Engineer: The target is a polyhydroxyalkanoic acid system protein from Pseudomonadota, and the binder is an 86-residue minibinder.

Target sequence: MDDLHIKRTHQLGIEKSRQITDNWIHSAENDYRMVCELERTEHQDTVTFNRSGVTGIVISTADAFEIKAKLGFLFKSFLPLIKQQIEKNLDQVLGKS

Starting design: SLRAKRLAILAQVIKSFKSFLKSLMKSLKKIKKERKAAEKKAKEEGTDKSLAEGALAKGIVEALKVLRDIAKSLFSMIRDIIKAQI

Predicted structure:
Amino acid sequence: MDDLHIKRTHQLGIEKSRQITDNWIHSAENDYRMVCELERTEHQDTVTFNRSGVTGIVISTADAFEIKAKLGFLFKSFLPLIKQQIEKNLDQVLGKS
Amino acid sequence: SLRAKRLAILAQVIKSFKSFLKSLMKSLKKIKKERKAAEKKAKEEGTDKSLAEGALAKGIVEALKVLRDIAKSLFSMIRDIIKAQI
């Protein structure tokens, strides 16, 4: 079971989606001390990330972006804050608010 | 216009993230203060229980710092997706 699961659709196309994914991996590793591994296929990027017991996966395609993460026992009390912030921002941009 | 609406949403997203980060830092400050008080009490009492409480509080502070960094990273990705749609 994932502690955080966010999926949103978009219309960016695979090339732009990959560019965003590549930029994110670079920032995650260099600025936020994450360990990332990328699996790239014709239609999908899959990135696994790990930092200090938090693990997750980002799945990116031509028309969707999905985050799944397990935050560990001690982080669960802060999960609602993180989820609420991400969902509120995504809903406002993608037309759900 | 559609472009103006998306720019306003982006500005609101940035503002909301800053508010979330401020709330997280406030929680971190509170826990750091509680840890400092627990360590002072442990030193005065010299009990293993008070020392264990101080070590636990330190671990919680480090966990919150990790959570803050992960939240910042994920938000930057969402921000870039939003900007690409504008």

How does the starting design sit?

Analyst: The structures are computed, and each effect on binding is a judgment drawn from a predicted interface, with nothing measured. The binder uses two helices. On its first, Ile9, Val13 and Phe20 lie along the target's helical stretch from Leu81 to Val93. Its second helix makes most of the contacts, with Leu67, Ile70, Leu74, Met77 and Ile81 against a largely hydrophobic surface of target helices, strands and loops.

Engineer: What happens with alanine 63 to valine, in the binder's second helix?

Analyst: Affinity is expected to stay about the same, so the starting design remains the incumbent. Alanine rests against target Phe75, whereas valine meets target Phe78 and the pose shifts. Binder Met77 gains target Ile67, but the first helix loses contacts, including that of its Phe20 with target Leu81. The gains and losses may offset each other.

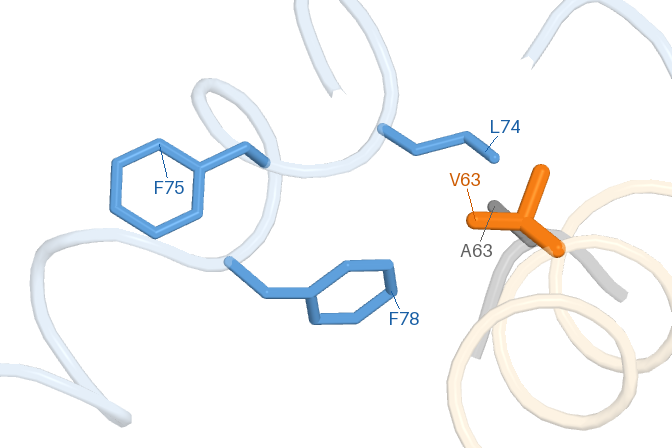
Alanine 63 to valine near target Leu74, Phe75 and Phe78, with the old side chain gray, the new one orange and target residues blue. Dashes in these pictures mark polar contacts in a single prediction; some don't hold up in repeat predictions, and the text doesn't count them.

Engineer: And leucine 67 to isoleucine, on the same helix?

Analyst: No real difference in affinity is predicted, and the change is not kept. Leucine touches target Phe75, Phe78 and Ile82. Isoleucine gives up Phe78, while binder Leu74 picks up target Trp24. This hydrophobic patch seems to accept either branching pattern.

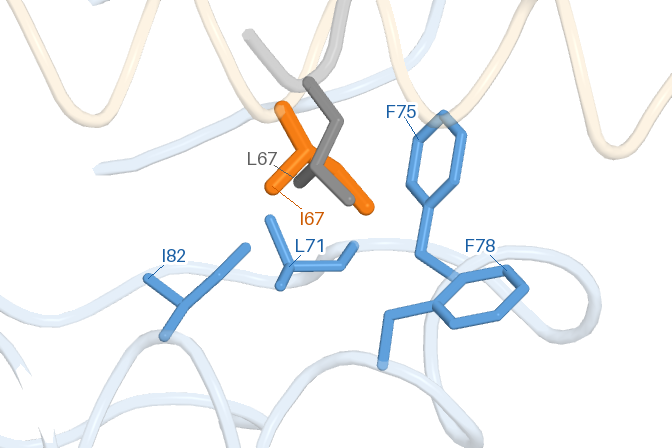
Leucine 67 to isoleucine, with target Phe75, Phe78 and Ile82.

Engineer: What about serine 73 to aspartate?

Analyst: That is expected to reduce affinity. This second-helix serine hydrogen bonds to target Trp24 and fits against target Tyr32 and Met34. The mutant cannot be placed reliably, so its contacts are unknown. A plausible cause is the cost of stripping water from a carboxylate among aromatic and nonpolar side chains.

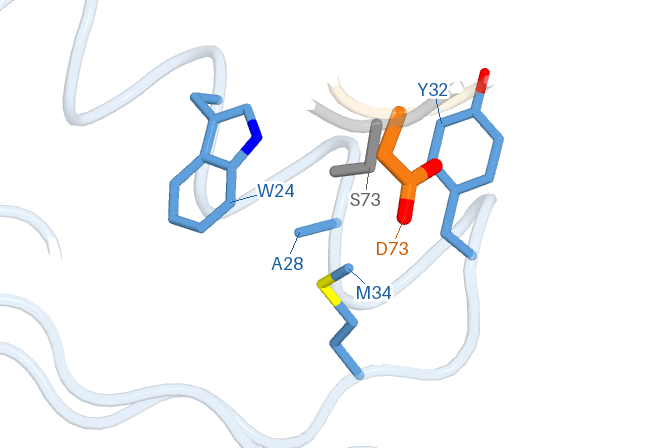
Serine 73 to aspartate, laid onto the earlier design's pose, with target Trp24, Tyr32 and Met34.

Engineer: How does leucine 74 to tyrosine fare, next door?

Analyst: Lower affinity is expected. The binder's leucine contacts Ile67 on a target strand, and with tyrosine the predicted arrangement becomes uncertain. Tyrosine brings both a ring and a hydroxyl. Burying the hydroxyl without a good partner could be costly, but this mutant alone cannot separate the two effects.

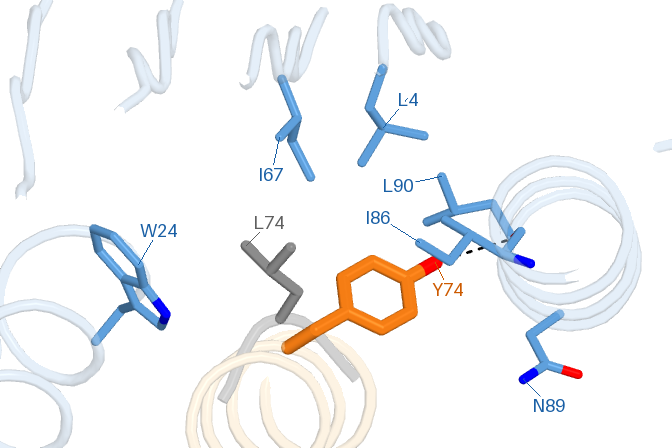
Leucine 74 to tyrosine, with target Trp24, Ile67, Ile86 and Leu90.

Engineer: Suppose the change is isoleucine 70 to leucine.

Analyst: It is expected to reduce affinity. Isoleucine, on the second helix, sits among target Met34, Arg51 and Val54, and the mutant has no dependable binding geometry. The two side chains are equal in size and similarly hydrophobic, which suggests that this site cares where the chain branches.

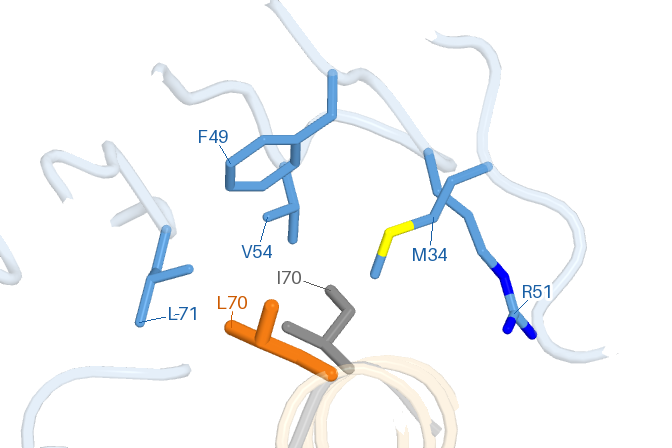
Isoleucine 70 to leucine, with target Met34, Phe49, Arg51 and Val54.

Engineer: What does isoleucine 81 to tryptophan do, near the end of that helix?

Analyst: The prediction is a drop in affinity. Isoleucine nestles against target Ile20 and Phe65. The much larger, rigid indole may not fit there, though the mutant complex is too uncertain to establish a particular clash.

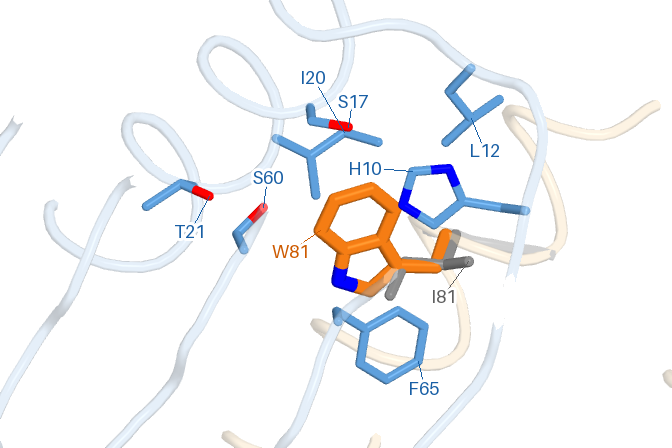
Isoleucine 81 to tryptophan, with target Leu12, Ile20 and Phe65.

Engineer: And methionine 77 to serine?

Analyst: Affinity is expected to fall. From the second helix, methionine reaches target Trp24, Val58 and Phe65, spanning a helix and the strands. The serine mutant yields no trustworthy placement. A short polar side chain presumably leaves that hydrophobic space unfilled.

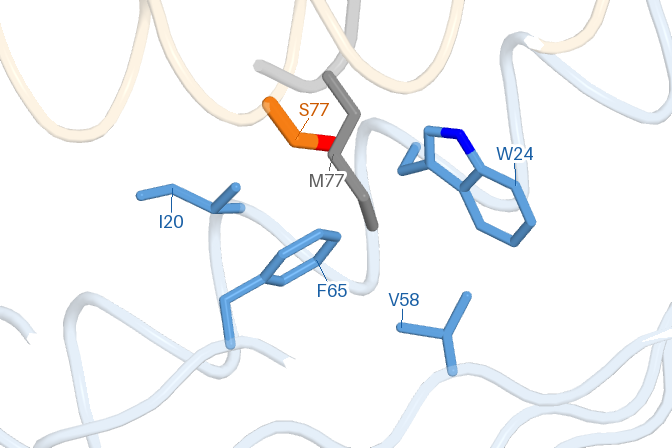
Methionine 77 to serine, with target Ile20, Trp24, Val58 and Phe65.

Engineer: What comes of aspartate 69 to valine, also in the second helix?

Analyst: This change is expected to reduce affinity. Aspartate forms a salt bridge with target Arg51 and lies against target Tyr32. Valine cannot pair with the arginine's charge, which is the likely cost, although how this mutant would sit is unresolved.

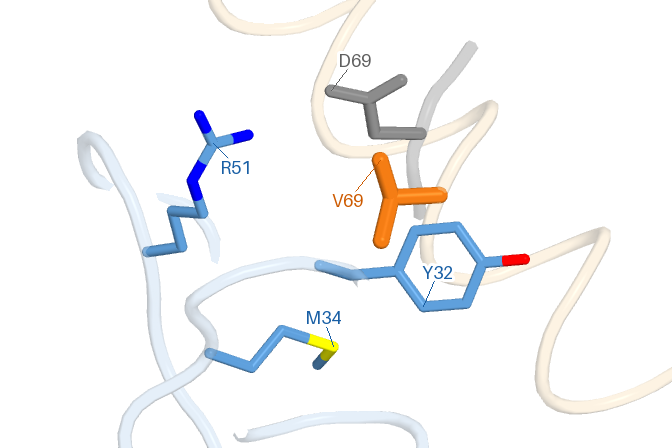
Aspartate 69 to valine, with target Tyr32, Met34 and Arg51.

Engineer: On the binder's first helix, what about valine 13 to threonine?

Analyst: Predicted affinity is essentially unchanged, so valine stays. Valine touches target Asn89 and Val93, and threonine retains only Val93. Binder Phe20 also trades target Leu81 and Ile82 for Ile86. Threonine has nearly the shape of valine, which may be why it is tolerated.

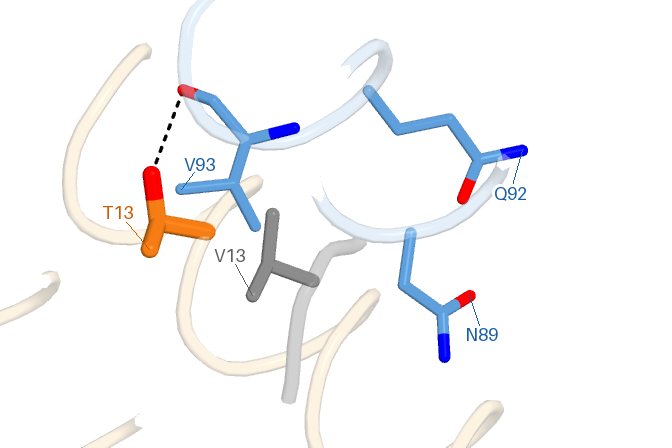
Valine 13 to threonine, with target Asn89, Gln92 and Val93.

Engineer: How about isoleucine 70 to arginine?

Analyst: That is expected to reduce affinity sharply. Isoleucine's fit against target Met34, Arg51 and Val54 gives way to a complex with no reliable arrangement. Arginine probably loses the shape match, as leucine may, and also brings a positive charge close to target Arg51.

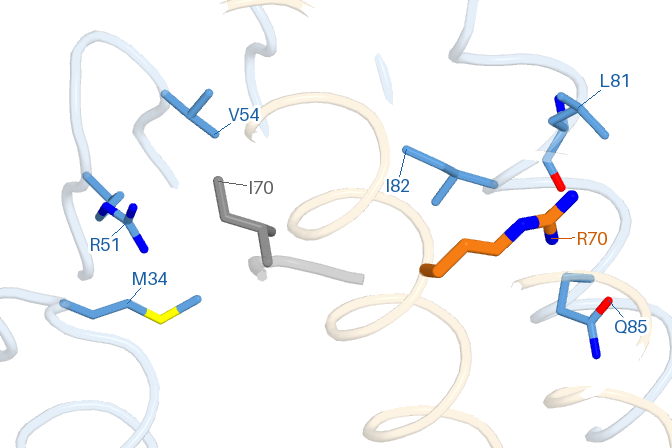
Isoleucine 70 to arginine, laid onto the earlier design's pose, with target Met34, Arg51 and Val54.

Engineer: What happens with phenylalanine 17 to glutamine, in the first helix?

Analyst: It is expected to enhance affinity greatly, and this mutant becomes the incumbent. Phenylalanine only grazes target Gln85, whereas glutamine hydrogen bonds to target Asn89. Beside it, binder Ser16 gains hydrogen bonds to target Gln85 and Asn89, and binder Met77 reaches target Ile67. This part of the target helix presents amides, so a side chain that can donate and accept hydrogen bonds seems a better partner than a nonpolar ring.

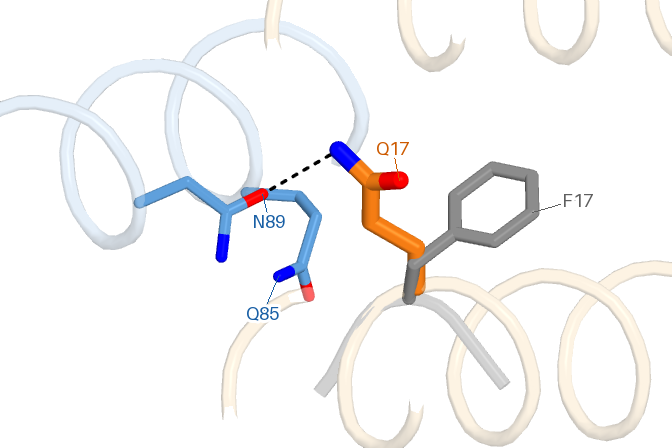
Phenylalanine 17 to glutamine, with target Gln85 and Asn89.

Engineer: With Gln17 carried forward, what does isoleucine 81 to methionine do?

Analyst: Reduced affinity is expected relative to the incumbent. Methionine keeps isoleucine's contacts with target Ile20 and Phe65 and adds target Leu12 and Leu90. Nearby contacts come and go, with binder Ile78 losing target Phe65 and binder Ala84 gaining a backbone hydrogen bond to target Lys16. These shifts do not clearly explain the result. Together with tryptophan, it suggests a preference for compact, branched isoleucine.

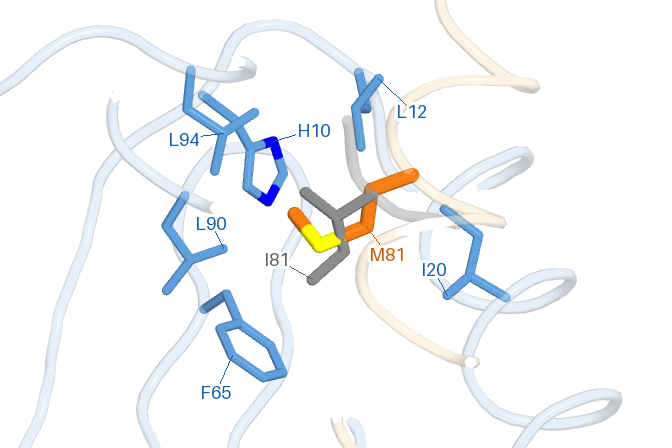
Isoleucine 81 to methionine, with target Leu12, Ile20, Phe65 and Leu90.

Engineer: And phenylalanine 75 to tyrosine, on the binder's second helix?

Analyst: A large loss of affinity is predicted. Phenylalanine lies against target Gln85 and Ile86, while tyrosine only brushes those residues and Asn89. The hydrogen bond from binder Gln17 to target Asn89 disappears, and binder Met77 loses target Val58. The added hydroxyl may push the ring out of place and disturb the neighbouring polar contacts.

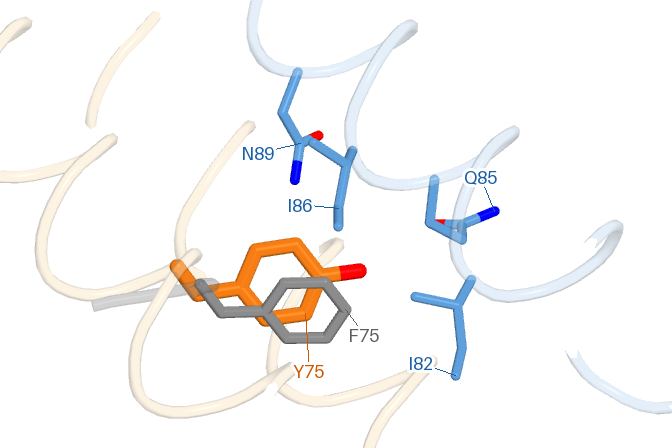
Phenylalanine 75 to tyrosine, with target Ile82, Gln85, Ile86 and Asn89.

Engineer: What about leucine 74 to phenylalanine?

Analyst: This is expected to enhance affinity, and it joins Gln17 in the incumbent. Leucine here touches target Ile67 and Ile86. Phenylalanine keeps both and extends to target Trp24, Phe49 and Val58. Filling that hydrophobic pocket apparently outweighs some losses: binder Ile70 and Ser73 part from target Met34, and Ser73 loses its backbone hydrogen bond to target Trp24. Since a ring fits, tyrosine's trouble is more likely its hydroxyl, though that mutant also lacks Gln17.

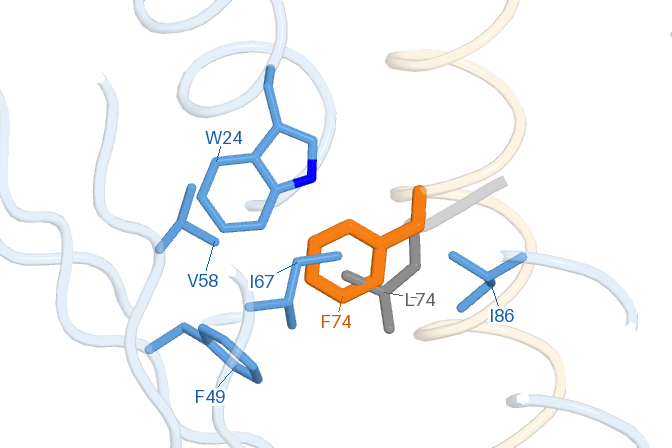
Leucine 74 to phenylalanine, with target Trp24, Phe49, Val58, Ile67 and Ile86.

Engineer: How does leucine 56 to valine fare, earlier in the second helix?

Analyst: Expected affinity holds about level, and the incumbent stands. Leucine makes only glancing contact with target Leu74, and the shorter valine has no lasting contact with the target. Binder Gln17 loses some packing against target Asn89. Position 56 seems too peripheral for this trimming to matter.

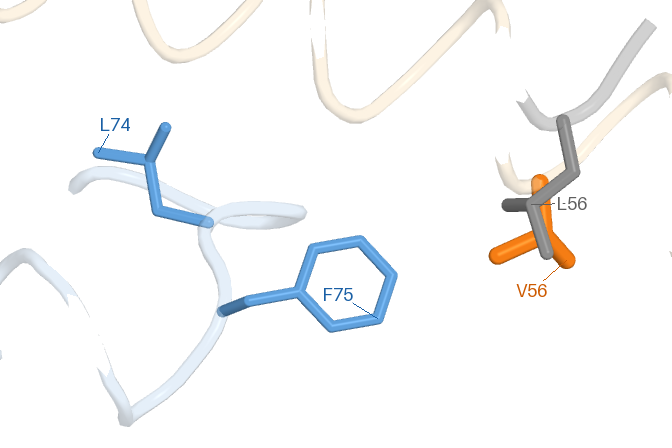
Leucine 56 to valine, with target Leu74 and Phe75.

Engineer: And isoleucine 60 to arginine, a turn along?

Analyst: Enhanced affinity is expected, so Arg60 is carried forward with Gln17 and Phe74. Isoleucine leans on target Phe78, whereas arginine hydrogen bonds to target Ser77. Binder Ile70 also regains target Met34. At the edge of the interface, arginine can plausibly reach a polar partner while keeping its charge exposed to water.

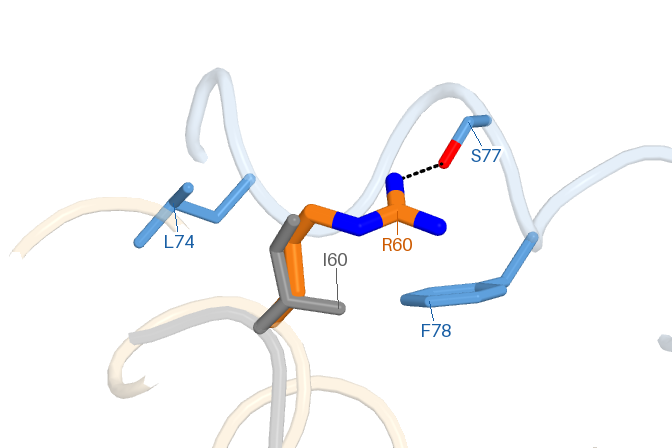
Isoleucine 60 to arginine, with target Leu74, Ser77 and Phe78.

Engineer: What does isoleucine 31 to leucine do, in the first helix?

Analyst: It is expected to leave affinity much as it is, and it is not adopted. Isoleucine skims target Phe78 and leucine settles against it more fully, while binder Phe74 loses contact with target Phe65. The exchange appears to bring no net benefit.

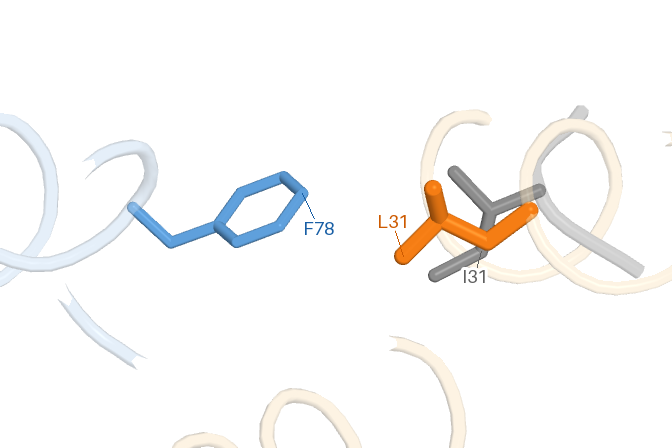
Isoleucine 31 to leucine, with target Phe78.

Engineer: Which design comes out best overall?

Analyst: The one combining phenylalanine 17 to glutamine, leucine 74 to phenylalanine and isoleucine 60 to arginine. Its interface is predicted with confidence, and its expected affinity is far above that of the starting design.

Final design: SLRAKRLAILAQVIKSQKSFLKSLMKSLKKIKKERKAAEKKAKEEGTDKSLAEGALAKGRVEALKVLRDIAKSFFSMIRDIIKAQI

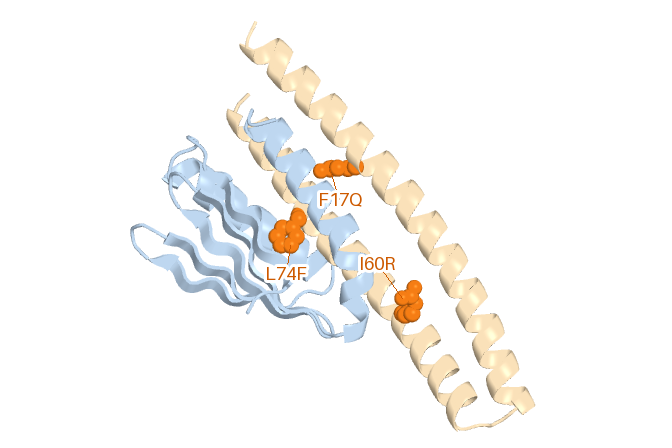
The whole final complex, with the target pale blue, the binder pale orange and the side chains that differ from the start as orange spheres.

Engineer: So what does this target want from a binder?

Analyst: The predictions favor a closely fitted hydrophobic face on the binder's second helix. That means isoleucine at 70 against target Met34 and Val54, phenylalanine at 74 in the pocket lined by target Trp24, Phe49 and Ile67, a long nonpolar methionine at 77, and isoleucine at 81 against target Ile20. Binder position 75 does better with phenylalanine than with tyrosine.

Around that face, they favor polar side chains with specific partners. Binder Ser16 and Gln17 meet the amide patch of target Gln85 and Asn89, binder Asp69 pairs with target Arg51, binder Ser73 with target Trp24, and binder Arg60 with target Ser77. The conservative changes at binder positions 13, 31, 56, 63 and 67 make little predicted difference.

In the binder, the predictions argue against arginine at 70, aspartate at 73, a ring hydroxyl at 74 or 75, a small polar residue at 77, and trading the salt bridge at 69 for valine. Even hydrophobic replacements at 70 and 81 are expected to cost affinity, so shape appears to matter there, and touching more of the target is not enough by itself.